# Tuning a minibinder against an anti-sigma factor antagonist

The target is an anti-sigma factor antagonist from Actinomycetota.

Target sequence: MSGAEATEFSVETIGSAHGAPVLAVHGQADLHTAPELRAAITNAIDGGAKGMVVDLSEATFIDSMTLGVLLGAVKRLRPTGGKVGIVCVDPHIRRIFEITLLDRVFSIHTDRAGALAVADGSA

Starting binder sequence: SLEELIRRLARAKKKLYNLIMRDDADDDELGEAIQEVLDLANEIEDFIEDEDEDDREKNIDYVIEKVSKYIDELENQ

Modelled complex:
């Protein structure tokens, strides 16, 4: 849909022909949009994903409820040793992971290549 | 006091880690536990902000180290 208003929240699932899917998050991710992110994660796991990347490079905001959804993905992948890689370039968002020590739970990267290397390694 | 805030932050982190390990914790509970950690971190940051900038970075590093140590002690039990 071209020519529309500026892009608000969206999640794009980017191909996983030979590797882990990338869920690219755009716009403001908060309590109102969390169900859509959860659905994208669930679809990827039901489709057989054993690891995944969540790319926050185009996200303008995340809140604690969005982080709760991402932890849900970690919990879902834990029995098979799967990993969730995060792409995060915004220092303010990265600080949230550091303060909460959630960087022990997620693998935090500045680009997709690094995040995919971890997610594709699957253990 | 800063030490009391640090202890509360460590407890909030322990609660969050316990919820992460439970099968029955839902996303809302996880989000609320995360919010408590962020609120306490913000209170600690306000407490530290009256100091010189060099001391402020050292105190932030001290807080992170102390919280990690408490969490490590809980995990080793």
């Amino acid at each position: 849909m071209s020519g529309a208003e500026a892009t608000e929240f969206s999640v794009e699932t980017i191909g996983s022909a030979h590797g882990a899917p990338v869920l690219a998050v755009h716009g403001q991710a908060d309590l109102h949009t969390a169900p859509e992110l959860r659905a994208a994660i669930t679809n990827a796991i039901d489709g057989g994903a054993k690891g995944m990347v969540v790319d926050l490079s185009e996200a303008t905001f995340i809140d604690s409820m969005t982080l709760g959804v991402l932890l849900g993905a970690v919990k879902r992948l834990r029995p098979t040793g799967g990993k969730v890689g995060i792409v995060c370039v915004d220092p303010h968002i990265r600080r949230i992971f550091e303060i909460t020590l959630l960087d022990r739970v997620f693998s935090i990267h500045t680009d997709r290549a690094g995040a995919l290397a971890v997610a594709d390694g699957s253990a | 006091s800063l030490e009391e805030l640090i202890r509360r932050l460590a407890r909030a982190k322990k609660k969050l880690y316990n919820l992460i390990m439970r099968d029955d914790a839902d996303d809302d509970e996880l989000g609320e536990a995360i919010q408590e950690v962020l609120d306490l971190a913000n209170e600690i940051e306000d407490f530290i902000e009256d100091e010189d900038e060099d001391d402020r970075e050292k105190n932030i590093d001290y807080v992170i180290e102390k919280v990690s140590k408490y969490i490590d002690e809980l995990e080793n039990q």

All structures and outcomes here are computed, so experiments might tell a different story.

## Design 1

The binder mutations p.Lys13Asp and p.Leu16Val, both in helix 1, leave the ranking about level, and the starting binder remains the running best. Lys13 lies against target Thr100 and Leu101 and hydrogen-bonds to the former's backbone, whereas the shorter Asp13 only grazes them. Position 16 makes little contact either way. Binder Glu45 also loses its salt bridge to target Arg95.

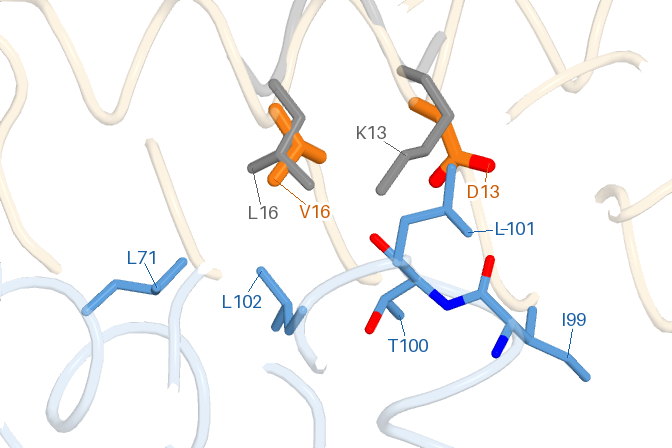
Mutations p.Lys13Asp and p.Leu16Val near target Leu71, Thr100 and Leu101, with old side chains gray, new ones orange and target residues blue. In every panel, a dashed line is a polar contact in that particular model; the text goes by what most predictions agree on, which may be fewer bonds.

## Design 2

The calculation favors p.Met21Asp with p.Val37Ile, and this design becomes the running best. In helix 1, Met21 simply rests on target Arg78, while Asp21 pairs with its positive charge. In helix 2, the larger Ile37 keeps valine's contact with target Thr100 and also reaches Ile99. Either mutation could account for the gain.

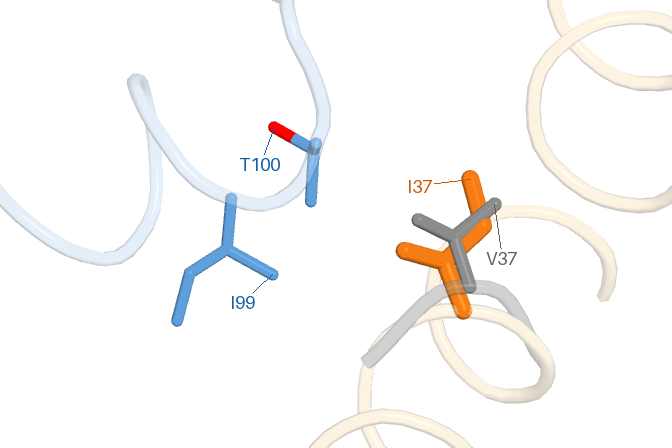
Mutation p.Val37Ile beside target Ile99 and Thr100.

## Design 3

Together, p.Lys13Val, p.Ile34Val, p.Ala41Val and p.Ile64Leu rank better and are carried forward. Val13 gives up lysine's hydrogen bond but stays against target Leu101. Val34 preserves contact with target Ser64 and Leu67, and Val41 with target Ile99. Binder Leu64 in helix 3 and the unchanged Leu38 now meet that isoleucine too. Fuller nonpolar coverage of this patch may explain the combined benefit.

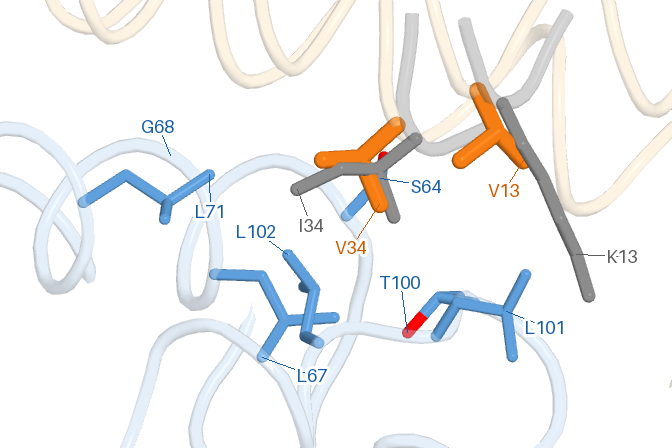
Mutations p.Ile34Val and p.Lys13Val with target Ser64, Leu67 and Leu101.

## Design 4

Combining p.Val13Thr, p.Leu16Lys, p.Glu32Ser and p.Asp61Phe makes little difference to the ranking, so none is kept. Lys16 trades leucine's contact with target Leu71 for one with Leu102 and a hydrogen bond to the target's Thr100 backbone. Losses may offset this: Thr13 only brushes target Leu101, and Phe61 cannot retain aspartate's salt bridge to target Arg95. Position 32 stays peripheral.

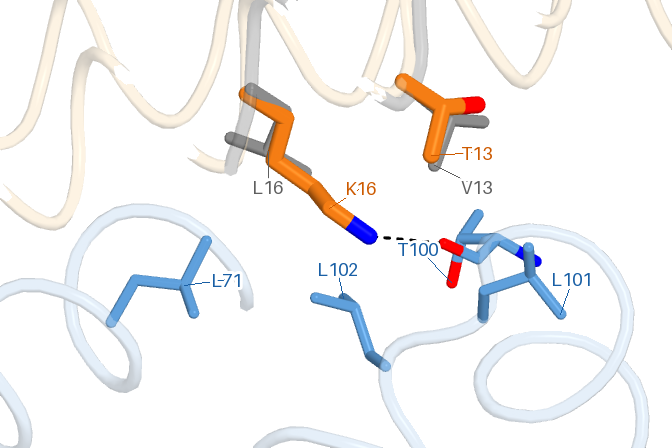
Mutations p.Leu16Lys and p.Val13Thr near target Leu71, Thr100, Leu101 and Leu102.

## Design 5

With p.Ile20Leu, p.Asp28Glu, p.Asn42Ala and p.Ser68Asp, the design roughly ties the running best, which stands. In helix 1, Leu20 packs against target Lys75 in place of a backbone hydrogen bond. Asp68 gains a salt bridge to target Arg104 while Glu28 loses aspartate's bridge to target Arg38, possibly an even trade. Position 42 remains off the interface.

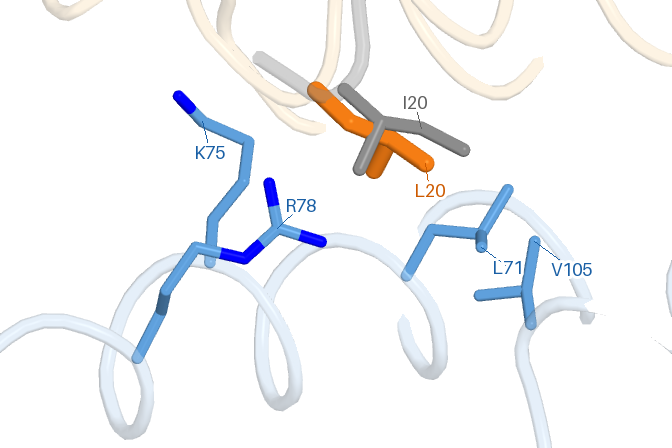
Mutation p.Ile20Leu among target Leu71, Lys75, Arg78 and Val105.

## Design 6

The pair p.Leu38Phe and p.Leu64Met is neither favored nor disfavored, and is set aside. Binder Leu38 contacts target Ile99 and Thr100; the broader aromatic ring leaves the former and spreads onto target Ser64, Leu67 and Ile96. Binder Met64 keeps target Ile99 and adds Leu101. Touching more residues does not in itself improve predicted binding.

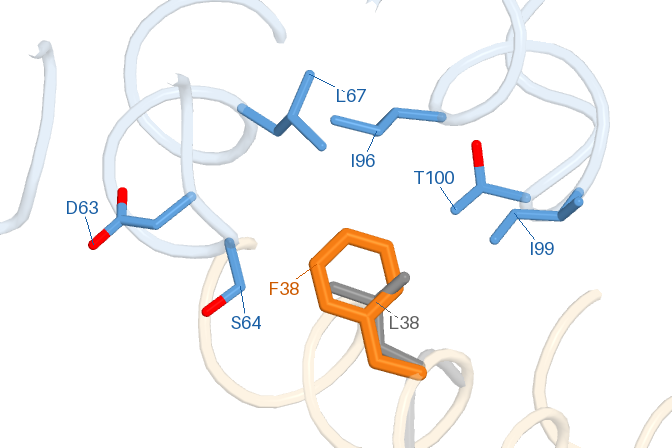
Mutation p.Leu38Phe with target Ser64, Leu67, Ile96, Ile99 and Thr100.

## Design 7

Introducing p.Ile20Leu and p.Glu45Arg gives a design that ranks better, and both are retained. Leu20 keeps isoleucine's contacts with target Leu71 and Val105 and adds packing against Lys75, although backbone hydrogen bonds disappear. In helix 2, Arg45 replaces a glutamate that by now has no stable partner, placing a positive charge near target Arg95, which would normally repel it. Since Leu20 also appears in the neutral design 5, the contacts do not readily explain the gain.

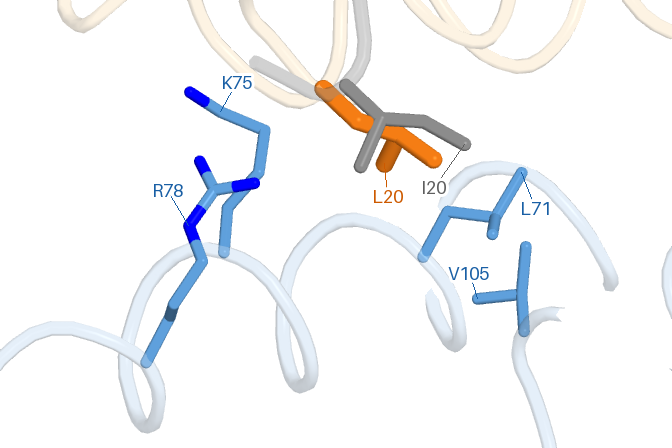
Mutation p.Ile20Leu beside target Leu71, Lys75, Arg78 and Val105.

## Design 8

The mutations p.Val34Leu and p.Val67Asn are strongly disfavored by the calculation and are discarded. Position 34 keeps target Leu67 but shifts from Ser64 toward Leu71 and Leu102, while binder Leu38 loses target Ile99 and Thr100. Leucine's shape may therefore disturb how helix 2 sits. In helix 3, Asn67 exchanges nonpolar contact with target Leu101 for a hydrogen bond to the Ile99 backbone, which may not repay the cost of removing water from an amide.

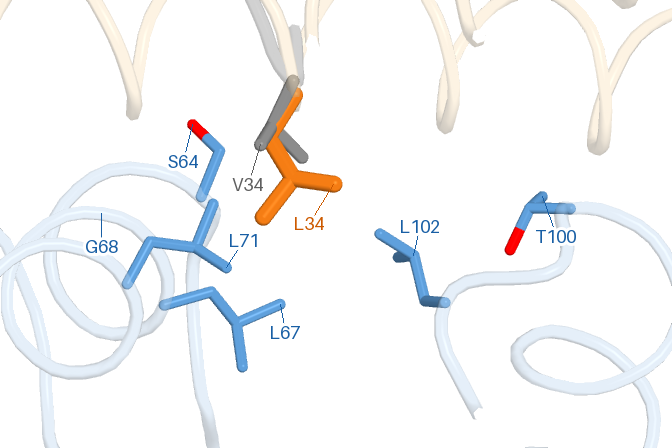
Mutation p.Val34Leu among target Ser64, Leu67, Leu71 and Leu102.

## Design 9

On its own, p.Tyr17Phe ranks about the same, and tyrosine stays. Removing the hydroxyl from this helix 1 residue ends its hydrogen bond to the backbone of target Leu101, but the ring keeps target Val105 and adds Arg104. The bond appears dispensable, or else the new packing compensates.

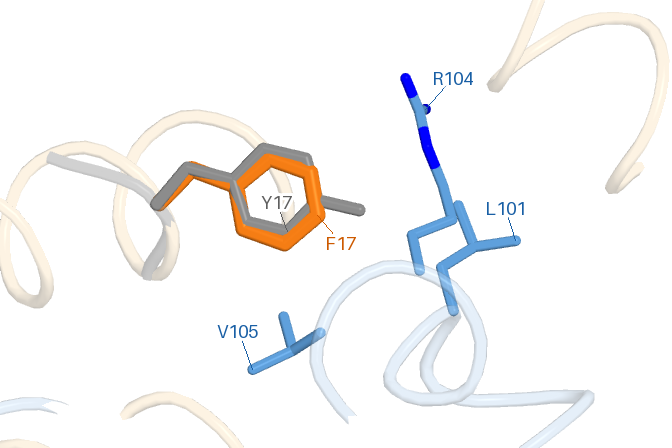
Mutation p.Tyr17Phe near target Leu101, Arg104 and Val105.

## Design 10

A design carrying p.Glu32Ile, p.Val34His, p.Arg45Phe and p.Asp61Glu ranks far worse and is dropped. His34 retains valine's contacts and hydrogen-bonds to target Ser64, but its bulky polar ring may suit target Leu67 and Leu102 poorly. Glu61 lacks aspartate's salt bridge to target Arg95 despite having the same charge. Phe45 meets target Ile99 as binder Leu38 leaves it, and Ile32 has no lasting contact. The penalty cannot be assigned to any one mutation.

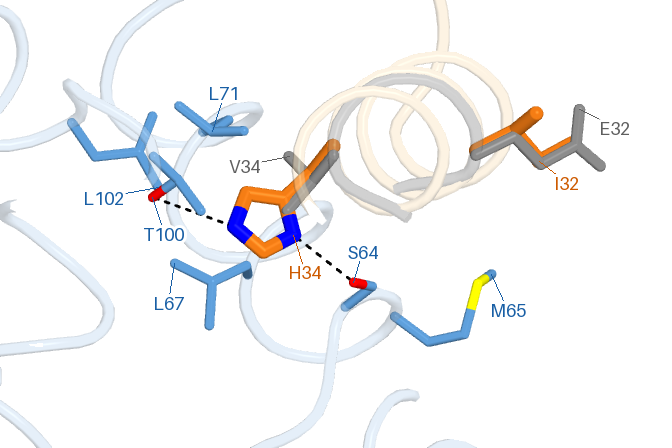
Mutations p.Val34His and p.Glu32Ile with target Ser64, Met65, Leu67 and Leu102.

## Design 11

The set p.Arg22Asp, p.Asp28Glu, p.Gly31Ala and p.Leu74Ile comes out about even, leaving the running best unchanged. Glu28 and Ala31 both settle against target Met65, perhaps making up for the lost salt bridge between binder Asp28 and target Arg38. Loop position 22 keeps its backbone hydrogen bond to target Lys75, and binder position 74 remains out of steady contact.

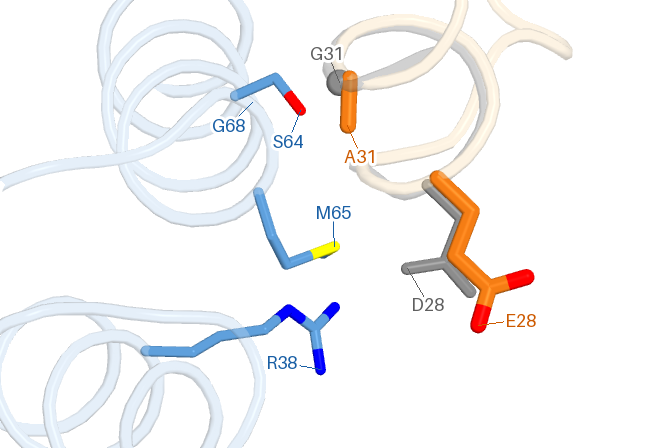
Mutations p.Gly31Ala and p.Asp28Glu near target Arg38 and Met65.

## Design 12

After p.Asp23Gly and p.Ile37Ala the ranking hardly moves, and neither is adopted. Loop position 23 only skims target Lys75 in either form, although binder Arg22 loses its bond to that lysine. The small Ala37 forfeits isoleucine's contact with target Thr100, suggesting that this contact is not essential here.

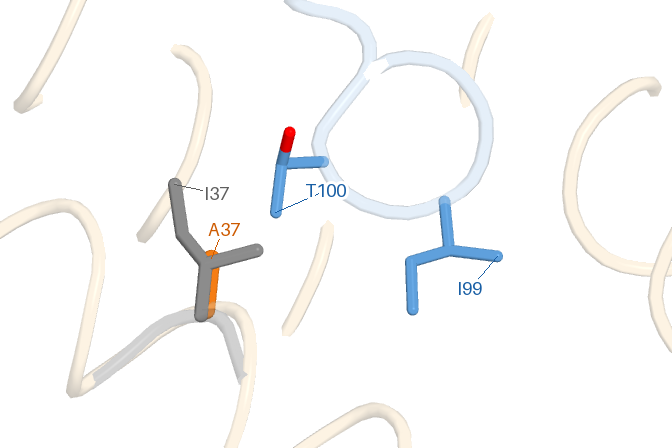
Mutation p.Ile37Ala beside target Ile99 and Thr100.

## Design 13

Pairing p.Arg22Asp with p.Glu53Pro yields no clear change, so the running best holds. Position 22 bonds to target Lys75 through the binder's backbone, which plausibly explains why reversing its charge is tolerated. Position 53, in helix 3, has no regular partner on the target before or after.

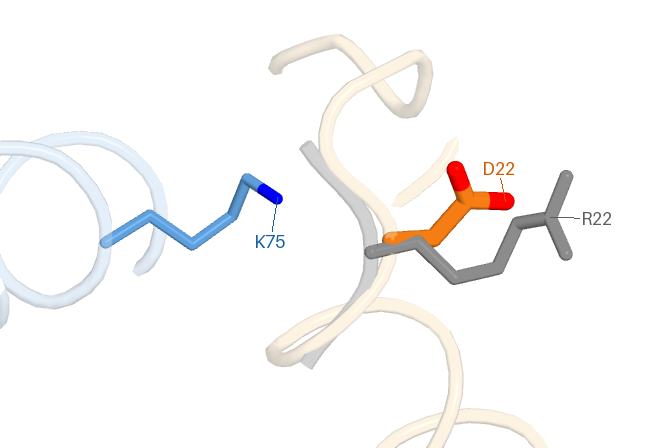
Mutation p.Arg22Asp next to target Lys75.

## Design 14

The helix 3 mutations p.Leu64Trp and p.Val67Glu rank much worse and are not kept. Binder Leu64 covers target Ile99 and Leu101, whereas the large tryptophan lies on target Ile99 and Arg95. Binder Glu57 and Asp61 both lose their salt bridges to that arginine. Meanwhile, Glu67 puts a charged side chain against target Leu101, where valine offers a nonpolar one. Either disruption could be costly.

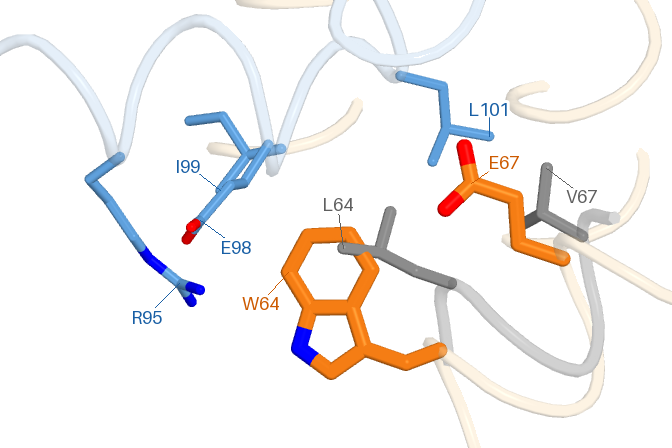
Mutations p.Leu64Trp and p.Val67Glu with target Arg95, Ile99 and Leu101.

## Design 15

Taken together, p.Arg22Met, p.Arg45Ala, p.Glu57Trp and p.Asp61Asn are disfavored, and the running best stays. Met22 preserves the backbone bond to target Lys75, and Ala45 removes the like charge near target Arg95. However, Trp57 merely leans on that arginine and Asn61 disengages. Losing the salt bridges of both acids probably outweighs any relief from repulsion.

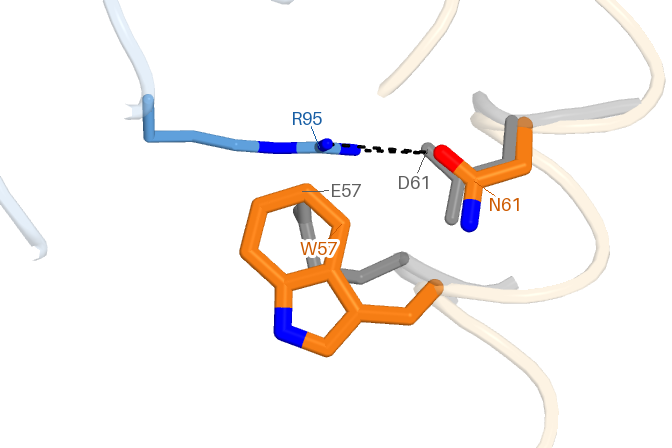
Mutations p.Glu57Trp and p.Asp61Asn around target Arg95.

## Design 16

The single mutation p.Leu16Ile ranks on a par with the running best and is left behind. Both isomers contact target Leu71, consistent with their similar size and chemistry. Nearby shifts may cancel: binder Val34 gains target Leu102 and binder Asp23 bonds to target Lys75, while binder Tyr17 loses its hydrogen bond.

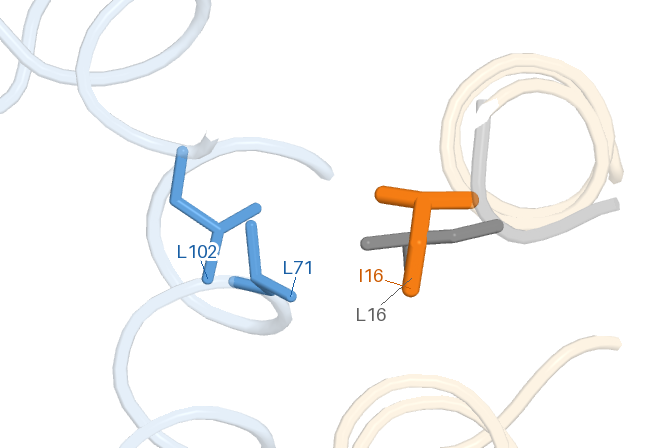
Mutation p.Leu16Ile beside target Leu71 and Leu102.

## Design 17

The single mutation p.Ile60Leu is favored by the calculation and joins the running best. Either side chain at this helix 3 position makes only glancing contact with target Arg95 and Ile99, so the contacts do not explain the result. Leucine's greater preference for helices is one possible reason.

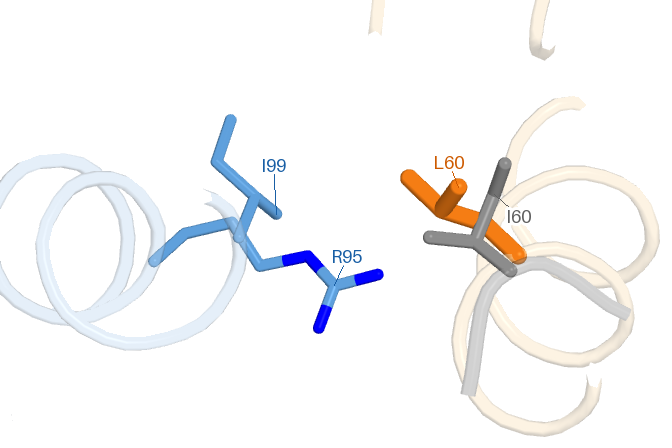
Mutation p.Ile60Leu near target Arg95 and Ile99.

## What the target wants from a binder

Design 17 is the best overall, ranking far better than the start with a confidently predicted interface. It carries p.Lys13Val, p.Ile20Leu, p.Met21Asp, p.Ile34Val, p.Val37Ile, p.Ala41Val, p.Glu45Arg, p.Ile60Leu and p.Ile64Leu.

Final binder sequence: SLEELIRRLARAVKKLYNLLDRDDADDDELGEAVQEILDLVNEIRDFIEDEDEDDREKNLDYVLEKVSKYIDELENQ

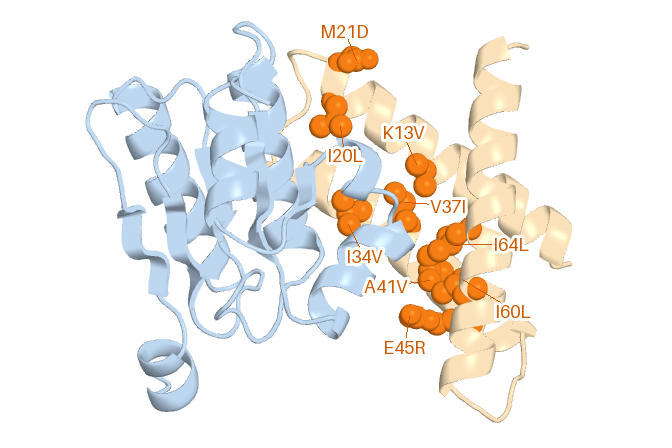
The final complex, with the target pale blue, the binder pale orange and side chains that differ from the start as orange spheres.

The predictions favor moderately sized aliphatic side chains over the target's nonpolar surface. Binder Leu16, Leu20, Leu30 and Val34 cover the region around target Leu67 and Leu71. Binder Val13, Leu38, Val41 and Leu64 cover target Ile99 through Leu101. Leucine is preferred to isoleucine at binder position 60, the only gain traced to a single mutation.

Around this core, the favored designs place acids opposite target arginines: binder Asp21 faces Arg78, Asp27 and Asp28 face Arg38, Glu57 and Asp61 face Arg95, and Asp72 faces Arg104. Binder positions 16, 17 and 22 appear to tolerate some variation.

The predictions argue against leucine or histidine at binder position 34, tryptophan at 64, polar or charged residues at 67, and losing the salt bridges from 57 and 61 together. Each of these cautions is inferred from designs with more than one mutation.